The ribonuclease VapC42 of Mycobacterium tuberculosis posed a problem of mixed charge. Its site held a cluster of carboxylates, several arginines and a small nonpolar patch, so a binder had to meet opposite charges at close quarters while paying for the water it displaced from them.

The target sequence was: MIVDTSAIVAIVSGESGAQVLKEALERSPNSRMSAPNYVELCAIMQRRDRPEISRLVDRLLDDYGIQVEAVDADQARVAAQAYRDYGRGSGHPARLNLGDTYSYALAQVTGEPLLFRGDDFTHTDIRPACT

The starting design, a helical minibinder of 86 residues, was: NEKLREAYENLLEVVEKILEDDPDDRDYMLEKMAELREALEAGDKDGIFSNIFEIERTVDKADVSDEDFEAFSQAIKELFRVLDAQ

Structure prediction before any mutation:
């Protein structure tokens, strides 16, 4: 299962759907997050003035068995195409930001479902991990 | 709450300044700011956090001066400080 930044932020924030996201992660022993999404997650937690943010993030990913995945050239091409097709300014209702394209690309090249929170990916051809 | 309204208005001012020259992101961000205001008024925690997340992601990719980025970061920290005090 591929994990978007939005899913982890929802869990840390204690959003009402967080338990469903946690249960999906517990059922998936080989989950992955794209390296740019890991960096995005760290930047958000740092801005929110949460001391020890990198330790908190790394512990959460370790507890759920989420590995950070490098971006290769094939993923970069898929991400660039996704931004062109679904990005803000494309006119598409998905309105993906740059961080979304890395999650999209990893899910597409692996064929795995994506765990996310919010509506953006629901307007794409991504297979959601939670329905 | 006067402190919560003040924190929101300070954030809005900074966001409007950051996006003066980017009409596509400006419309999206103002939509998210309006949704944040509605969530704050309703005490809708999920709406609060989701809209703040989308605002943060949009500013993080924007070409923002160091001064404007610092002002944004301080406005976000103040908003969370006021929310935690509720």
């Amino acid at each position: 299962m591929i994990v978007d930044t939005s899913a982890i932020v929802a869990i840390v924030s204690g959003e009402s759907g967080a338990q469903v996201l946690k249960e999906a992660l517990e059922r998936s022993p080989n989950s992955r997050m794209s390296a740019p999404n890991y960096v995005e997650l760290c930047a958000i937690m740092q801005r929110r003035d949460r001391p020890e943010i990198s330790r908190l993030v790394d512990r959460l990913l370790d507890d759920y068995g989420i590995q950070v995945e490098a971006v290769d050239a094939d993923q970069a091409r898929v991400a660039a195409q996704a931004y062109r097709d679904y990005g803000r300014g494309s006119g598409h209702p998905a309105r993906l930001n740059l961080g979304d394209t890395y999650s999209y690309a990893l899910a597409q090249v692996t064929g795995e479902p994506l765990l996310f929170r919010g509506d953006d990916f629901t307007h794409t051809d991504i297979r959601p991990a939670c329905t | 709450n006067e402190k919560l309204r003040e924190a929101y208005e300070n954030l809005l001012e900074v966001v409007e300044k950051i996006l003066e020259d980017d009409p596509d992101d400006r419309d999206y961000m103002l939509e998210k700011m309006a949704e944040l205001r509605e969530a704050l008024e309703a005490g809708d925690k999920d709406g609060i956090f989701s809209n703040i997340f989308e605002i943060e992601r949009t500013v993080d990719k924007a070409d923002v001066s160091d001064e404007d980025f610092e002002a944004f970061s301080q406005a976000i920290k103040e908003l969370f400080r006021v929310l935690d005090a509720q």

All structures and binding effects described here were predicted by a model, and experiments might show otherwise.

In the starting design, helix 3 laid F53 against the target's S6, V9 and I44, paired R57 with target E40 and D100, and paired E56 with target R47 and R48. Helix 4 rested on those two arginines, while helix 2 met target R88 and R95. Each step mutated the template, meaning the best design up to that point.

The first step changed M to L at position 29, F to N at position 49 and F to L at position 53. Computed binding went up, and the variant became the template. Binder L53 kept the three partners of the larger ring, N49 shifted from target S13 to E15, and position 29 stayed off the interface. Binder R57 traded a hydrogen bond to target N97 for a salt bridge to D4. Smaller side chains may have let helix 3 settle better, though no mutation was isolated.

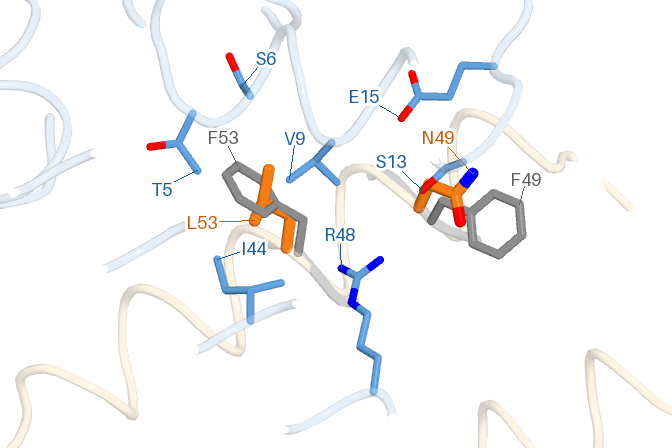
F to L at position 53 and F to N at position 49, with old side chains gray, new ones orange and target residues, including S6, V9, S13 and E15, blue. Each close-up shows one of several predicted models, with close polar atoms joined by dashes; the text follows the consensus of the predictions, so the two can differ.

Next came Y to D at position 28, N to D at position 49, L to D at position 53 and E to K at position 56. The variant was far inferior by the score and could not be placed reliably. Likely liabilities were a carboxylate facing the target's nonpolar V9 and I44, and a lysine facing its R47 and R48.

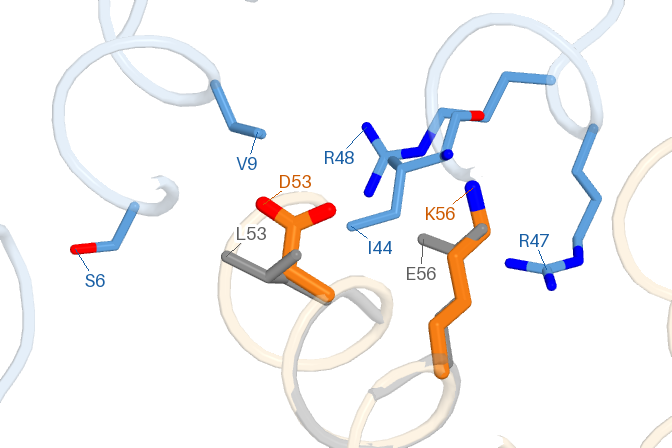
L to D at position 53 and E to K at position 56, laid onto the template's pose near target V9, I44, R47 and R48.

With D to E at position 25 and I to Q at position 76, computed binding went down sharply, leaving no trustworthy pose. Binder D25 had only grazed target R88, whereas I76 had lain against target R47. Polar glutamine may have covered that arginine's hydrocarbon stem poorly.

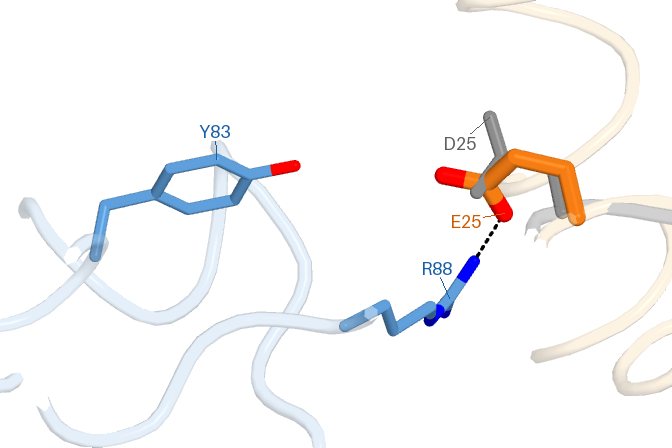
D to E at position 25, beside target Y83 and R88.

The fourth step combined E to Y at position 56, K to L at position 61, I to L at position 76 and F to Y at position 80. Computed binding fell steeply, and the complex became uncertain. Two charges that had formed salt bridges were removed, binder E56 with target R47 and R48, and binder K61 with target E40. Helix 4's fit against the arginines may also have suffered.

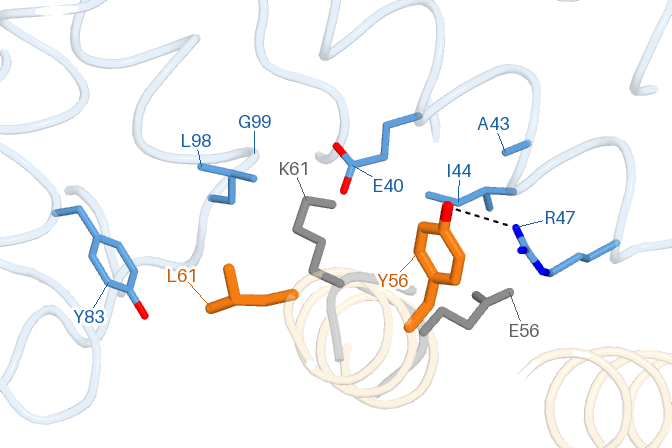
E to Y at position 56 and K to L at position 61, near target E40, R47 and L98.

Changing Y to D at position 28, K to E at position 45, D to W at position 60 and F to Y at position 72 gave a design much inferior by the score. Its placement was unresolved, but plausible costs included losing the ring that had lain on target R88 and R95 and the carboxylate that had paired with target R47.

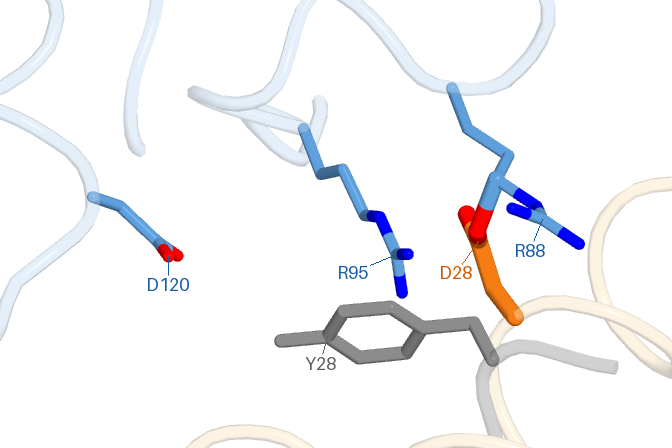
Y to D at position 28, with target R88, R95 and D120.

After S to R at position 50 and K to G at position 61, both in helix 3, computed binding went up, and both mutations entered the template. The new arginine, like the serine, only brushed target E15. Glycine gave up the lysine's salt bridge to target E40 and its contact with L98, while binder N49 gained contact with target S13. These contacts did not readily explain the gain.

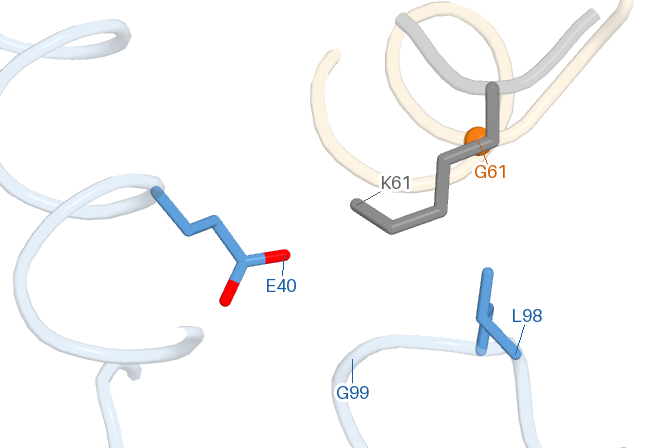
K to G at position 61, near target E40, L98 and G99.

The seventh step introduced Y to H at position 28, N to R at position 49 and I to R at position 52. Computed binding dropped heavily, with no dependable pose. Binder I52 had sat at the edge of target R48, so an arginine there may have been repelled, and histidine offered target R88 and R95 a smaller ring.

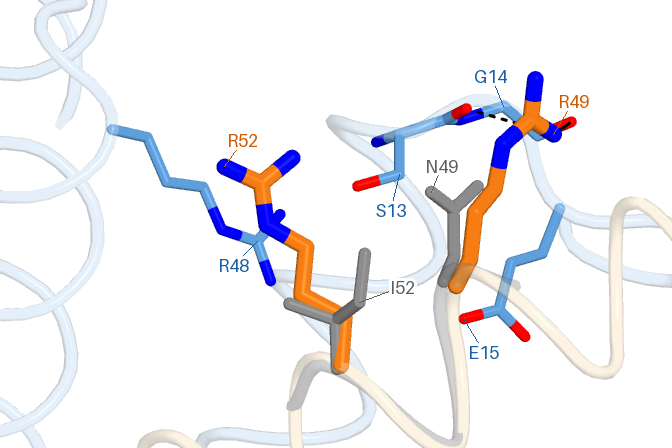
N to R at position 49 and I to R at position 52, near target S13, E15 and R48.

A variant with E to F at position 56, R to A at position 57 and F to V at position 69 proved far inferior by the score. No convincing complex emerged, probably because helix 3 could no longer use these positions to pair with target R47 and R48 or with the target's acidic D4, E40 and D100.

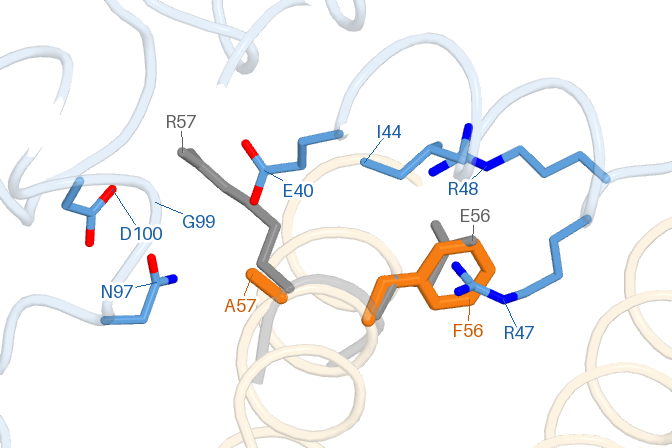
R to A at position 57 and E to F at position 56, laid onto the template's pose near target E40, R47, R48 and D100.

M to H at position 33 and S to A at position 73 together sent computed binding down. Position 33 made no lasting target contact in either form, and position 73 remained at the fringe of target R47. Binder N49 lost target S13 while binder I76 gained target R48, leaving the cause unclear.

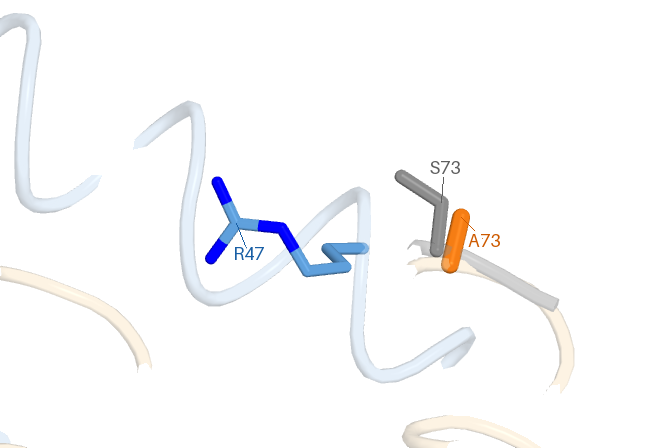
S to A at position 73, beside target R47.

The tenth step changed D to A at position 24, E to R at position 31 and F to Y at position 80. Computed binding went down a long way. The salt bridge from position 31 to target R95 became a meeting of two positive charges, the likeliest cost. Binder A24 lost a faint contact with target G89, while Y80 kept its packing against target R48 and added a hydrogen bond.

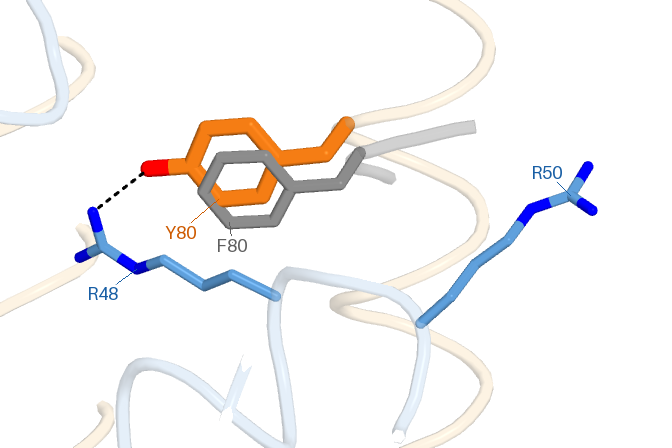
F to Y at position 80, with target R48 and R50.

Then came L to F at position 40, K to H at position 45, N to D at position 49 and D to R at position 66. The result was superior by the score and became the template. Of the four, only binder D49 touched the target steadily, forming a hydrogen bond to S13 despite the like charge of nearby E15. Binder D24 and S73 also settled against target R88 and R47, respectively, so the benefit may have been indirect.

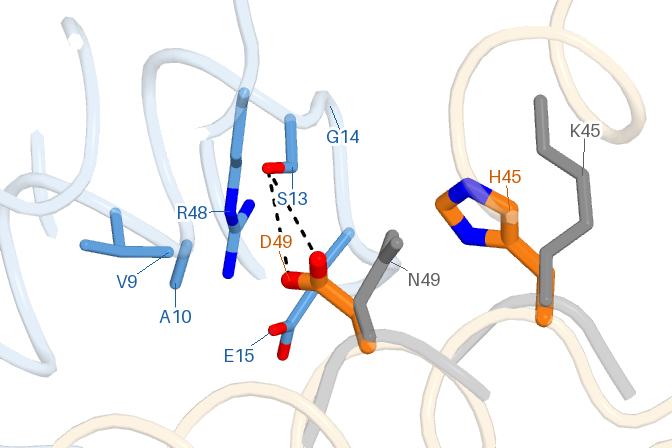
N to D at position 49 and K to H at position 45, with target S13, E15 and R48.

D to N at position 49, with S to A at position 73, left computed binding essentially unchanged. Asparagine lost the hydrogen bond to target S13 but relieved the repulsion from E15, perhaps an even exchange. Alanine lay against target R47 as serine had. The template was retained.

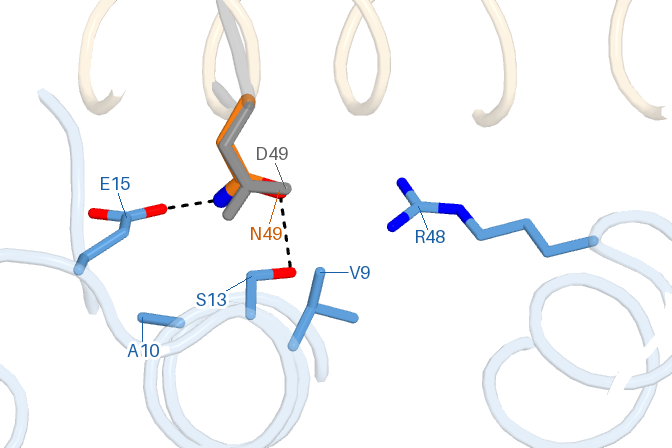
D to N at position 49, near target S13 and E15.

The next pair, D to Q at position 46 and F to I at position 80, was much inferior by the score. Glutamine kept the hydrogen bonds to target S16 and isoleucine still met target R48, but binder F72 came away from target R47. Removing a ring may have unsettled helix 4, although the contacts hardly accounted for so large a loss.

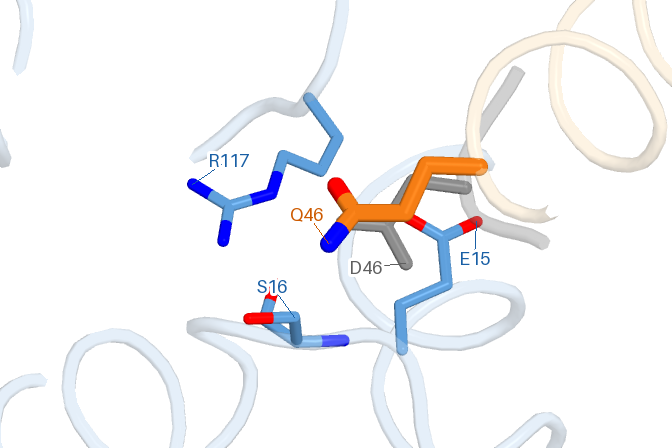
D to Q at position 46, with target E15, S16 and R117.

Step fourteen made I to E at position 52, E to S at position 56, D to A at position 60 and F to Q at position 72. Computed binding fell sharply. Target R47 lost two salt bridges and an aromatic neighbour, gaining a backbone hydrogen bond with binder S56. A new salt bridge from binder E52 to target R48 apparently could not compensate.

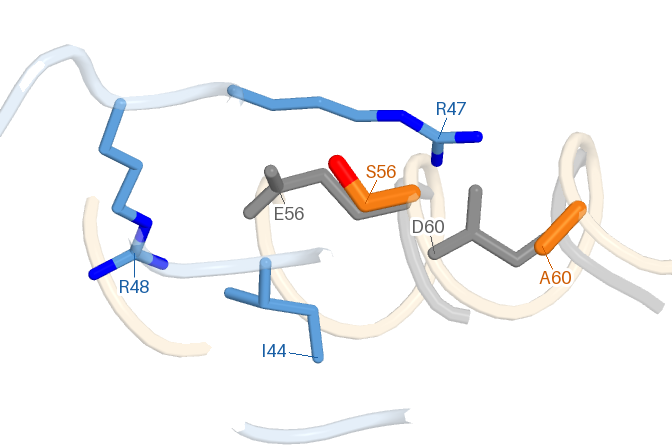
E to S at position 56 and D to A at position 60, near target I44, R47 and R48.

With D to A at position 25, Y to W at position 28 and E to Y at position 54, computed binding went down. Tryptophan still lay on target R88 and R95, and binder Y54 replaced an unfavorable charge with packing against target D120. However, target R88 lost its salt bridge to position 25 and its contact with binder D24, which may have outweighed that relief.

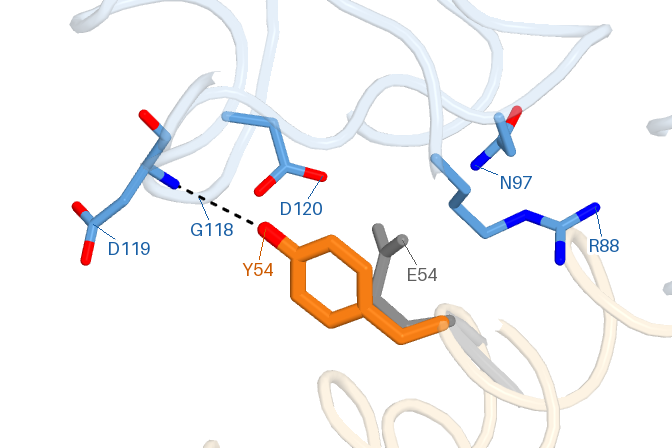
E to Y at position 54, near target R88, N97 and D120.

D to S at position 49, R to Q at position 50 and L to P at position 53 yielded a design far inferior by the score, with no reliable placement. Proline lacks the amide hydrogen that a helix needs, so it probably distorted helix 3 where leucine had met target S6 and V9.

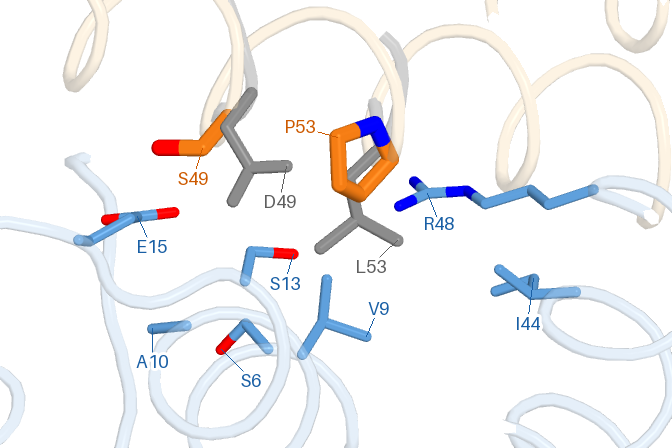
D to S at position 49 and L to P at position 53, laid onto the template's pose near target S6, V9 and S13.

After E to R at position 6 and D to N at position 49, computed binding held about level, and the template stood. Position 6, in helix 1, lay outside the interface. The hydrogen bond to target S13 again vanished without evident cost, suggesting that aspartate and asparagine served about equally.

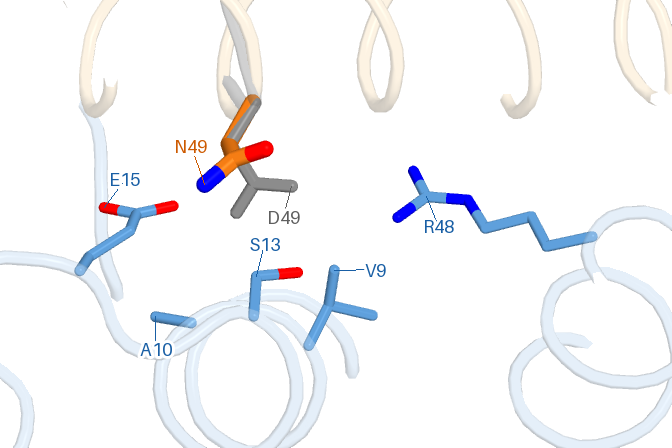
D to N at position 49, with target V9, S13 and E15.

Step eighteen combined Y to F at position 28, E to I at position 31, D to G at position 49 and E to A at position 56. Computed binding went down steeply, and the pose was indeterminate. Carboxylates that had paired with target R95, R47 and R48 were gone, and flexible glycine may also have weakened helix 3.

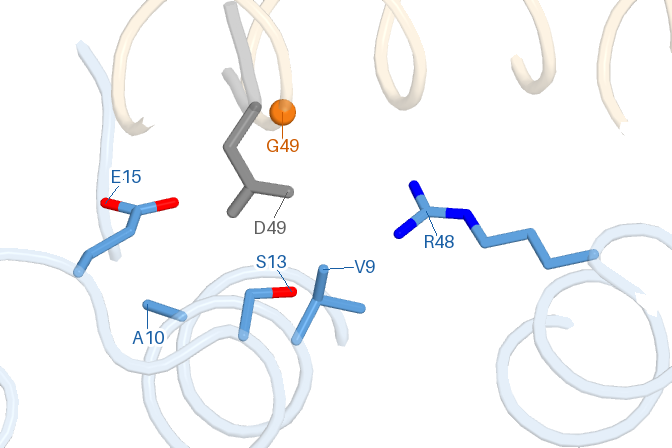
D to G at position 49, laid onto the template's pose near target S13, E15 and R48.

The best design was the template from the eleventh step, far superior to the start by the score and with a confidently predicted interface. It carried the new residues L29, F40, H45, D49, R50, L53, G61 and R66.

Its sequence was: NEKLREAYENLLEVVEKILEDDPDDRDYLLEKMAELREAFEAGDHDGIDRNILEIERTVDGADVSREDFEAFSQAIKELFRVLDAQ

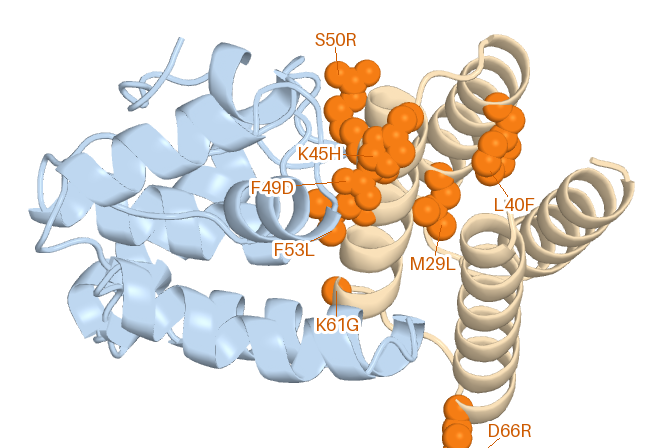
The whole final complex, with the target pale blue, the binder pale orange and side chains that differ from the start as orange spheres.

The predictions favored a binder that answered each part of the site in kind. On helix 3, this meant R57 facing the target's acidic cluster, E56 and D60 facing its R47 and R48 region, and leucine at position 53 on its S6 and V9. Binder D46 hydrogen-bonded to target S16, and either D or N suited position 49. On the flanks, the favored designs held nonpolar F72, I76 and F80 against target R47 and R48, and set Y28 with acidic D25 and E31 against target R88 and R95.

The predictions disfavored variants that removed or reversed those acidic charges, above all at position 56, replaced the nonpolar contacts of helix 4, or put a charge or proline at position 53. Because the mutations always came in groups, each of these preferences remained an inference.